A glutamate on one helix of the target, a DUF6471 domain-containing protein from Pseudomonadota, is the landmark of this site: a stretch of the starting nanobody's CDR3 backbone hydrogen-bonds to it. Around it lie alanines, isoleucines and arginines.

The target sequence is MAAKGKDWKAKVKGTLKAELKRQGLSYADLAERLSAIGVKDNELNIKNKINRGTFTAIFLFQCLEAIGCRTIHLENL

The starting nanobody is QVQLQESGGGLVQAGGSLRLSCAASRSSLDNFTVNWYRQPPGMQRELVATISYKDETKYADSVKGRFTISRDRARNTVYLQMNSLKPEDTGVYYCNAVLHLILTGKNLDYWGQGTQVTVSS

Computed backbone of the complex, before any changes:
């Protein structure tokens, strides 16, 4: 059995994808929210960054801020 | 681009009741504070009721005990139950959703188109 949860890329992208899904936000919606806080990026680039799971902590915080996510529970990762 | 759609307005006699709905699309309202405002004829828009993202409620003194704001998270909808309506409650009612961003300090706010409420004597 492969060690569960050791892929840091999967944990990071899964966190962001799950929150987008919970809020019903598309990548286009996220792009609009990021633009509203002065972060310019397009839907395709956002999708690619998220799917690669190698985005910066800066990008992660920008996304979480833009969508109003106030908490991440590490115990649930 | 949160989109808010109010409904439930109309003409009602004094003493009657109406329930306004504010349905959201293109985003969950879960993290939003949602306000109902009203604009009486010839007057400025005024705050009527608030429900915070934690479901804490506040009301204008003029509507306390008569109006109830509530949130149905499964339906992504906020309601304003208006009982014991008075002619003074006449106006256009607007739904306003506000996302209070904590890192930047910015507020992102979104408005519906409004729904007319007319209370006749």
């Amino acid at each position: 059995m492969a060690a569960k949860g050791k892929d840091w890329k999967a944990k990071v992208k899964g966190t962001l994808k799950a929150e987008l899904k919970r809020q019903g936000l598309s990548y286009a919606d996220l792009a609009e929210r990021l633009s509203a806080i002065g972060v310019k990026d397009n839907e395709l680039n956002i999708k690619n960054k998220i799917n690669r799971g190698t985005f910066t902590a800066i990008f992660l915080f920008q996304c979480l801020e833009a969508i109003g996510c106030r908490t991440i529970h590490l115990e649930n990762l | 681009q949160v989109q808010l759609q109010e409904s439930g307005g109309g003409l009602v006699q004094a003493g009657g009741s109406l329930r306004l709905s504010c349905a959201a699309s293109r985003s969950s309202l879960d993290n939003f504070t949602v306000n109902w405002y009203r604009q009486p004829p010839g007057m400025q828009r005024e705050l009527v009721a608030t429900i915070s993202y934690k479901d804490e409620t506040k009301y204008a003194d003029s509507v306390k005990g008569r109006f109830t704001i509530s949130r149905d998270r499964a339906r992504n909808t906020v309601y304003l139950q208006m009982n014991s309506l008075k002619p003074e409650d006449t106006g256009v009612y607007y739904c306003n959703a506000v996302l209070h961003l904590i890192l930047t300090g910015k507020n992102l706010d979104y408005w519906g188109q409004g729904t007319q409420v007319t209370v006749s004597s």

Every effect described here rests on how a structure prediction rates the interface, so structures and outcomes alike are computed, not measured. Numbering runs sequentially along each chain and follows no antibody scheme.

That glutamate is Glu65. Elsewhere, the binder's CDR1 meets target Arg22, Gln23 and Gly68, and CDR2 reaches target Arg70. All swaps are in the binder.

## Step 1: Leu101Phe

Leu101, in CDR3, rests against target Glu65. The prediction marks Leu101Phe as affinity-enhancing, and it becomes the running best. The ring keeps Glu65 and also reaches target Ala36, Ile37 and Ala66, probably covering a nonpolar patch that leucine cannot span. Its neighbours adjust: binder Asn31 gains a hydrogen bond to the target's Ile67 backbone, and binder Leu99 shifts from target Gly68 to Arg33.

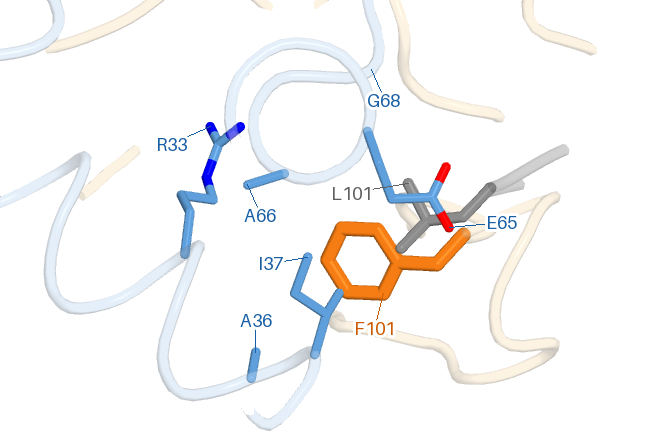
Leu101Phe, with the old side chain gray, the new one orange, and target residues including Ala36, Ile37, Glu65 and Ala66 blue. In every panel, a dashed line is a polar contact in that particular model; the description keeps to bonds found in a majority of the models.

## Step 2: Arg26Thr

Arg26, in CDR1, only grazes target Gly24. The thing to know about Arg26Thr is that it leaves the predicted interaction about the same, so it is not kept. Threonine merely brushes target Gln23 and Gly24, which suggests a peripheral position.

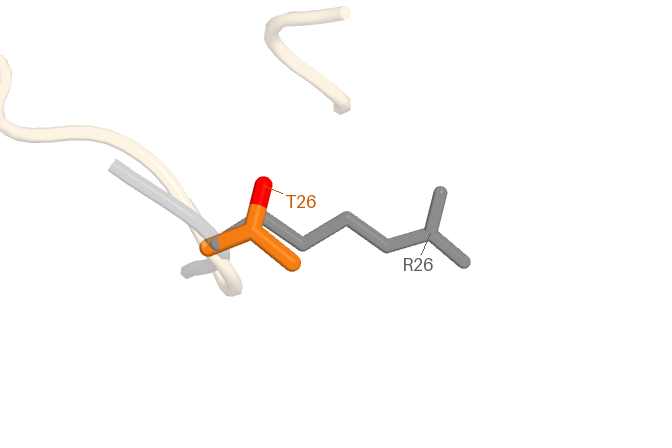
Arg26Thr, with no target residue near enough to draw.

## Step 3: Thr33Ser, Tyr53Trp, Tyr110Phe

Tyr53 in CDR2 lies against target Arg70. Binder Thr33 in CDR1 has no stable contact, and Tyr110 in CDR3 skims target Arg33. Compared with the running best, the trio is predicted to enhance affinity, and all three swaps are carried forward. Trp53 stays on Arg70, while Ser33 and Phe110 make no lasting contact. A broader ring against the arginine is a plausible cause, but the swaps are not separated.

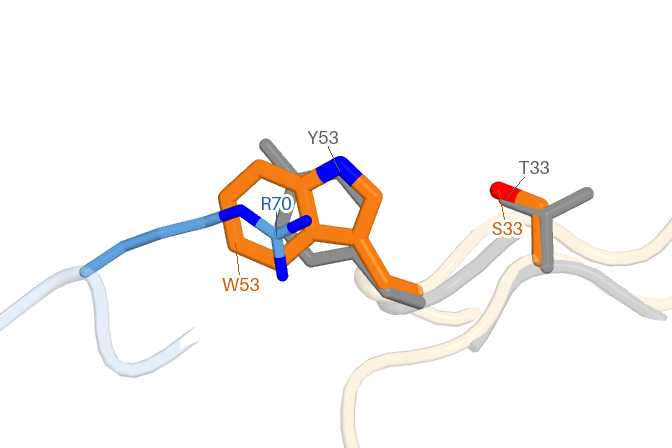
Tyr53Trp and Thr33Ser, with target Arg70.

## Step 4: His100Glu, Phe101Ile, Thr104Met

In CDR3, the His100 backbone bonds to target Arg70, Phe101 covers the nonpolar patch, and Thr104 bonds to target Glu65 through both backbone and side chain. The binder with these swaps is predicted to underperform the running best by a wide margin and is dropped. It cannot be placed reliably on the target, so there are no new contacts to read. Losing the ring may contribute.

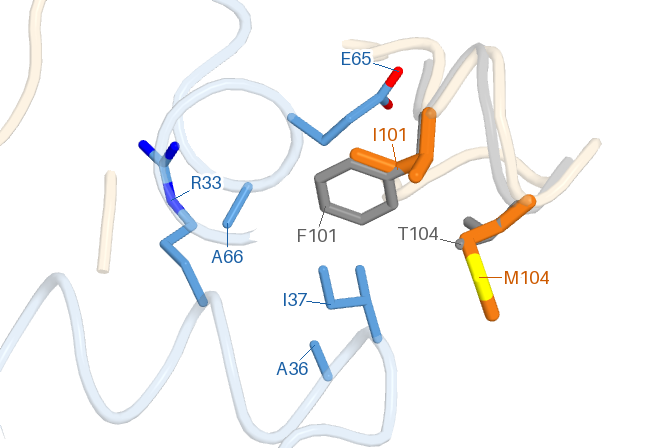
Phe101Ile and Thr104Met, with target Ala36, Ile37, Glu65 and Ala66.

## Step 5: Phe32Asp

Binder Phe32, in CDR1, makes only glancing contact with target Arg33. Phe32Asp is computed to be strongly affinity-reducing, and phenylalanine stays. Aspartate finds no steady partner, and the contacts do not explain so large a loss. Perhaps the ring supports the binder's own loops.

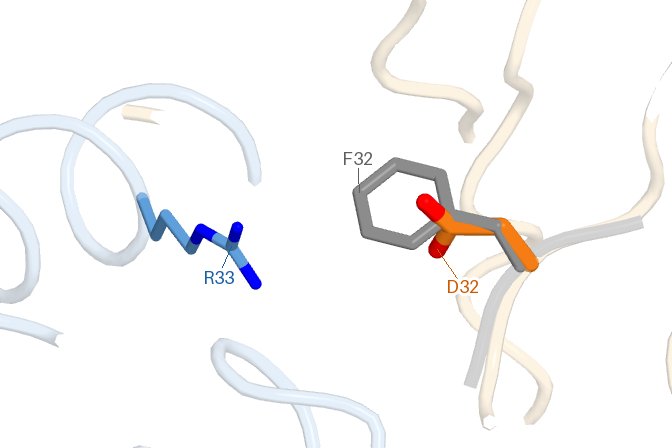
Phe32Asp, with target Arg33.

## Step 6: Leu99Thr

Leu99, in CDR3, leans on target Arg33. The main point about Leu99Thr is that it greatly weakens the modelled interaction, so leucine is retained. No dependable binding arrangement emerges. Threonine is shorter, more polar and branched near the backbone, so it may fail to reach the arginine or may distort the loop.

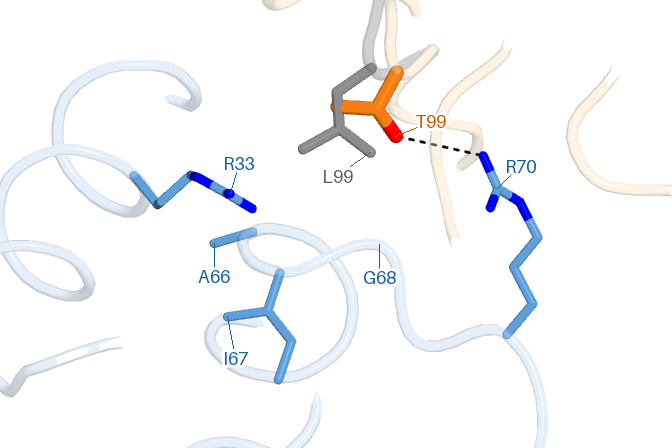
Leu99Thr, with target Arg33, Ala66, Ile67, Gly68 and Arg70.

## Step 7: Ile102Glu

Ile102, in CDR3, bonds through its backbone to target Glu65 and lies along target Arg70. Against the running best, Ile102Glu is predicted to reduce affinity and is set aside. Glutamate keeps both contacts and even adds a salt bridge to Arg70. That pairing probably fails to repay the cost of stripping water from a carboxylate and holding it near Glu65.

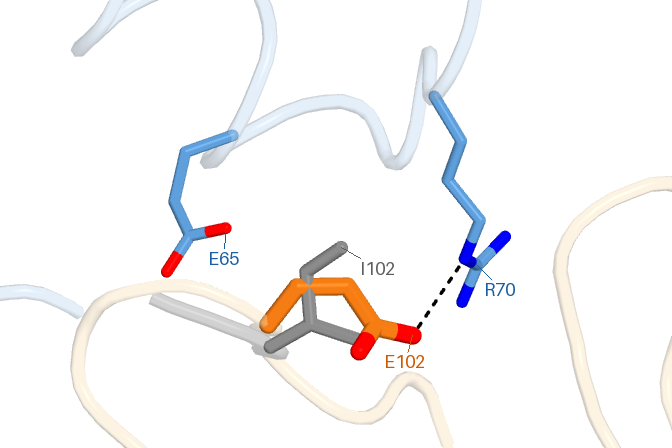
Ile102Glu, with target Glu65 and Arg70.

## Step 8: Phe101Met

Phe101 spans target Ala36, Ile37, Glu65 and Ala66. The binder with Phe101Met is expected to bind less well than the running best, which stands. Methionine holds the rest of the patch but misses Ala36, and binder Leu108 loses that alanine too. Hydrophobicity alone seems insufficient, with a broad, rigid ring fitting better than a flexible chain.

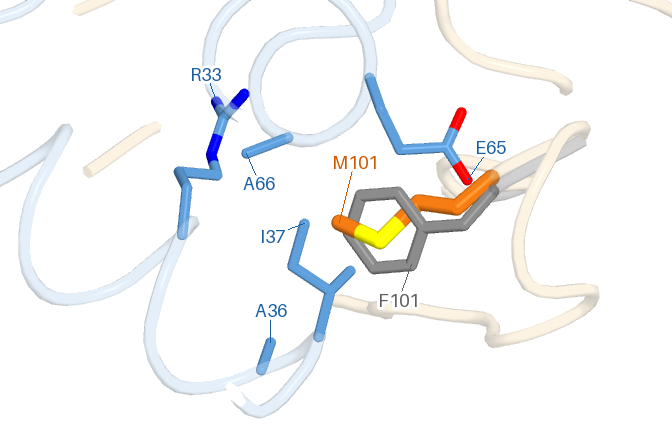
Phe101Met, with target Ala36, Ile37, Glu65 and Ala66.

## Step 9: Asn31Arg, Phe32Tyr, Leu99Trp

Asn31, in CDR1, hydrogen-bonds to the backbone of target Ile67 and Gly68, and through its own backbone to target Arg70. Binder Phe32 grazes target Arg33, and Leu99 rests on it. The combination registers as sharply affinity-reducing in the prediction and is discarded.

Arg31 keeps the Gly68 bond but puts positive charge beside Arg70. Tyr32 hydrogen-bonds to Arg33, and Trp99 lies against it. Meanwhile binder Ser28 and Asp30 let go of target Gln23 and Arg22. Repulsion and added bulk may together displace CDR1.

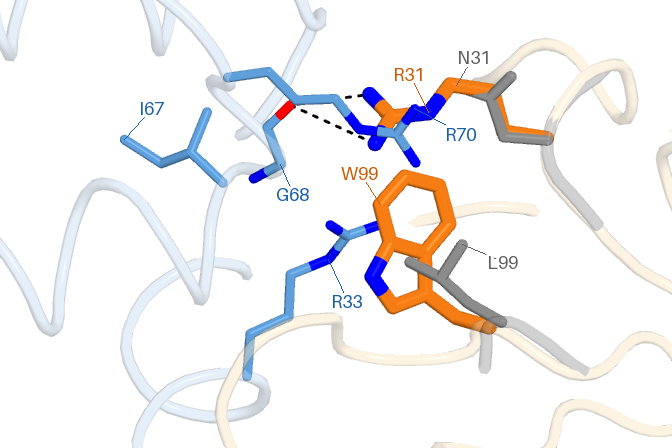
Asn31Arg and Leu99Trp, with the old binder laid onto the new pose beside target Arg33, Ile67, Gly68 and Arg70.

## Step 10: Leu103Met, Thr104Ile, Leu108Asp

In CDR3, Leu103 and Thr104 both hold target Glu65, while Leu108 contacts target Ala36. What matters about this set is that it weakens the predicted interaction severely, and none of it is kept. Met103 behaves like leucine, Ile104 trades the side-chain bond to Glu65 for contact with target Ile37, and Asp108 scarcely reaches Ala36. A charge at the edge of the nonpolar patch is a reasonable suspect, though it is not tested alone.

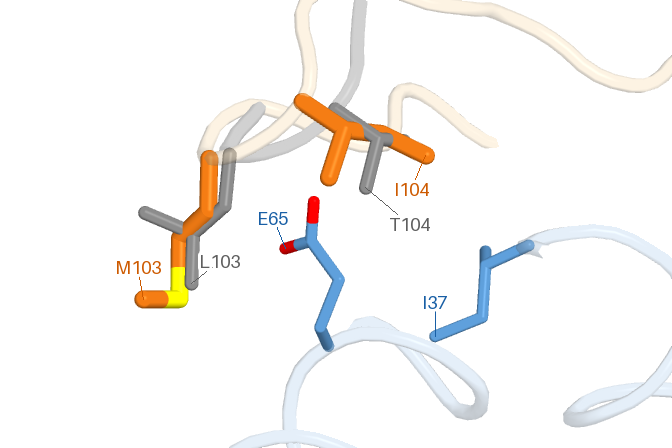
Thr104Ile and Leu103Met, with target Ile37 and Glu65.

## Step 11: Ser28His, Phe101Asn, Thr104Met

Ser28, in CDR1, sits against target Gln23, bonded backbone to backbone. Phe101 covers the patch, and Thr104 holds target Glu65. Relative to the running best, these swaps are predicted to reduce affinity greatly and are dropped. The binder has no trustworthy placement. A small polar asparagine should suit the patch poorly, but the other swaps may share the blame.

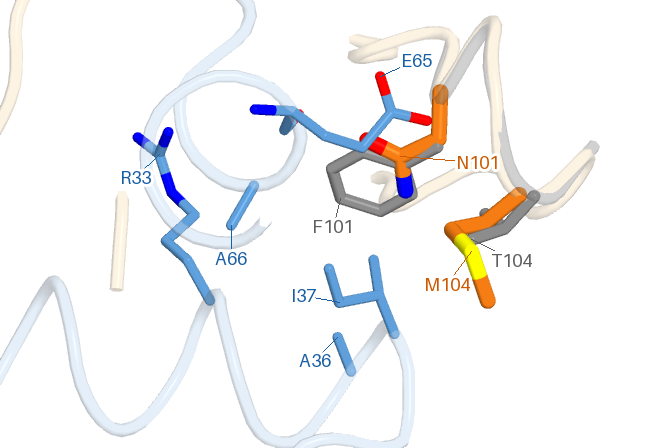
Phe101Asn and Thr104Met, with target Ala36, Ile37, Glu65 and Ala66.

## Step 12: Arg26His, Trp53Asp, Phe101Tyr

Arg26 brushes target Gly24, Trp53 lies on target Arg70, and Phe101 occupies the patch. The binder with these swaps falls short of the running best in predicted affinity and does not replace it. His26 stays peripheral, and Asp53 forms a salt bridge with Arg70. Tyr101 bonds to the target's Ala66 backbone but loses Ala36, and binder Asn31 loses its bond to Arg70. The new polar contacts apparently do not make up for what is given away.

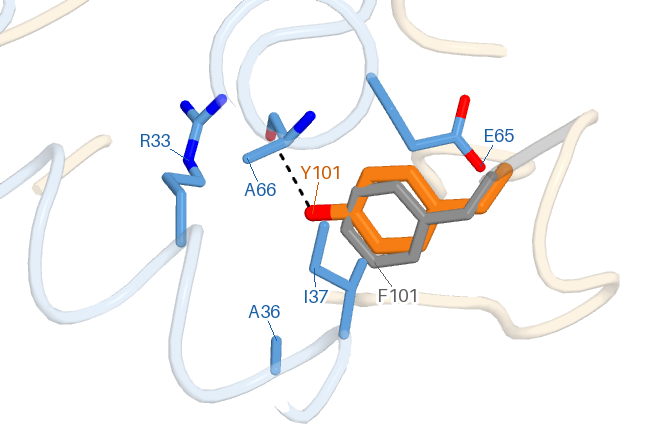
Phe101Tyr, with target Ala36, Ile37, Glu65 and Ala66.

## Step 13: Ser28Asp

Ser28 nestles against target Gln23 and shares a backbone hydrogen bond with it. The computed verdict on Ser28Asp is affinity-reducing, so serine remains. Aspartate preserves those contacts and adds a salt bridge to target Arg22, leaving the loss unexplained by contacts. Desolvating the charge may be the cost.

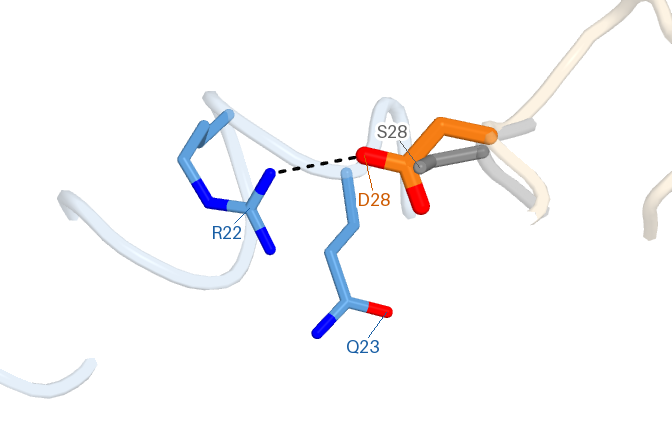
Ser28Asp, with target Arg22 and Gln23.

## Step 14: Ser28Thr, Trp53Tyr, Phe101Leu

Ser28 meets target Gln23, Trp53 target Arg70, and Phe101 the patch; the latter two return here to their starting residues. The thing to note is that the set weakens the modelled interaction considerably, and it is not adopted. Thr28 and Tyr53 keep the same partners, but Leu101 touches only target Glu65, and the step 1 adjustments of binder Asn31 and Leu99 reverse. This fits a central role for the ring at 101 without isolating it.

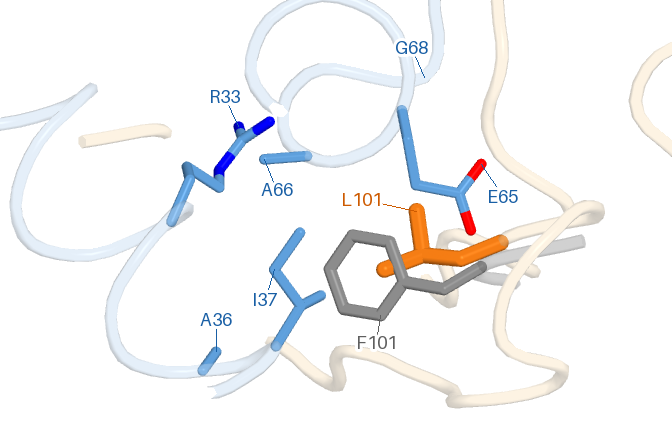
Phe101Leu, with target Ala36, Ile37, Glu65 and Ala66.

## Step 15: Arg26Gly, Ser28Leu, Leu99Ser

Arg26 skims target Gly24, Ser28 holds target Gln23, and Leu99 leans on target Arg33. Compared with the running best, the trio is predicted to cut affinity steeply and is discarded. The modelled complex is too uncertain to read. As in step 6, a small polar residue at 99 could be responsible, although the CDR1 swaps may also matter.

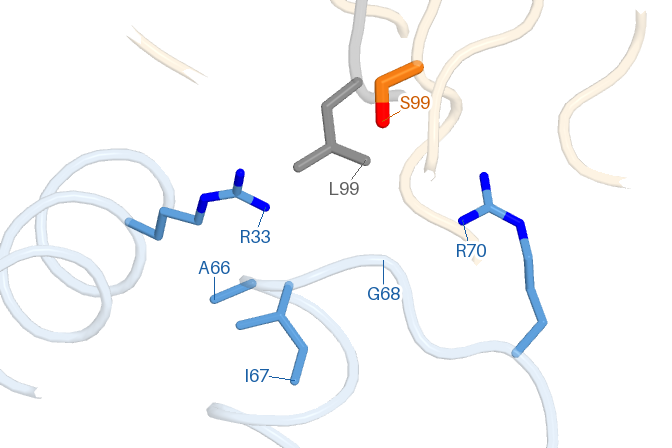
Leu99Ser, with target Arg33, Ala66, Ile67, Gly68 and Arg70.

## Step 16: Thr104Val

Thr104 bonds to target Glu65 through its hydroxyl and its backbone. The binder with Thr104Val roughly matches the running best in predicted affinity, and threonine stays. Valine keeps the backbone bond and picks up target Ile37. The hydroxyl therefore looks dispensable, or else the new nonpolar contact offsets its loss.

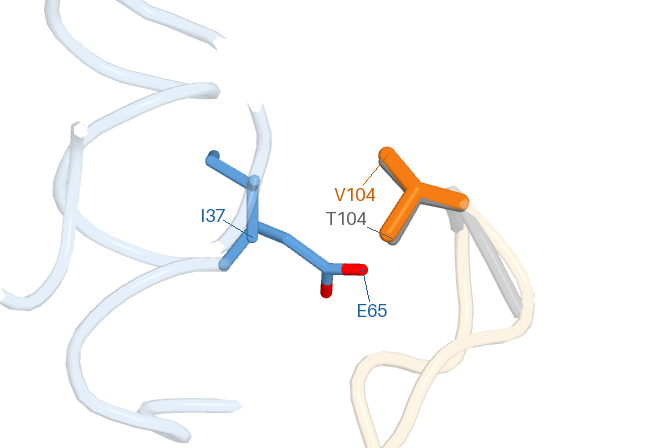
Thr104Val, with target Ile37 and Glu65.

## Step 17: Asn31Asp

Asn31 ties CDR1 to target Ile67, Gly68 and Arg70. The prediction classes Asn31Asp as strongly affinity-reducing, and asparagine is kept. Aspartate gains a salt bridge to target Arg22 and a hydrogen bond to target Gln23, but it sits near the like charge of target Glu19 and loses the bonds to the Ile67 and Gly68 backbone. Those backbone carbonyls probably need a donor, which an amide supplies and a carboxylate cannot.

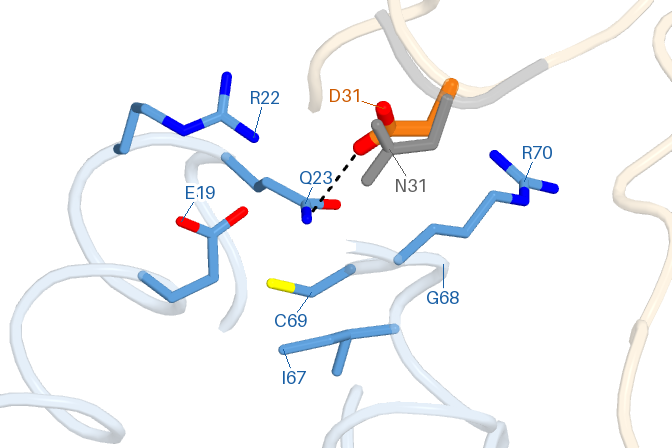
Asn31Asp, with target Glu19, Arg22, Gln23, Ile67, Gly68 and Arg70.

## What this target wants

The overall best is the step 3 design, carrying Thr33Ser, Tyr53Trp, Leu101Phe and Tyr110Phe. It is predicted to bind far better than the start, with moderate confidence in the modelled interface.

Its sequence is QVQLQESGGGLVQAGGSLRLSCAASRSSLDNFSVNWYRQPPGMQRELVATISWKDETKYADSVKGRFTISRDRARNTVYLQMNSLKPEDTGVYYCNAVLHFILTGKNLDFWGQGTQVTVSS

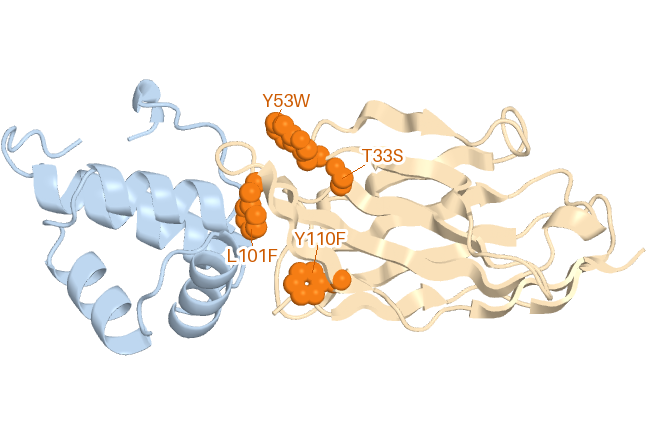
The whole final complex, with the target pale blue, the binder pale orange, and side chains that differ from the start as orange spheres.

The predictions favor a binder whose backbone at 102 to 104 grips target Glu65, with phenylalanine at 101 spread over target Ala36, Ile37 and Ala66. They favor leucine at 99 against target Arg33 and asparagine at 31 bonding to the target's backbone. Tryptophan at 53 on target Arg70 and leucine at 108 on target Ala36 also appear suitable, though that evidence comes from combined swaps. Serine at 28, phenylalanine at 32 and isoleucine at 102 are worth keeping, while 26 tolerates threonine and 104 valine.

The predictions disfavor giving up the ring at 101 and putting small polar residues at 99. They also disfavor adding acids near the target's arginines: at binder positions 28, 31 and 102, each such swap forms a salt bridge and still lowers predicted affinity.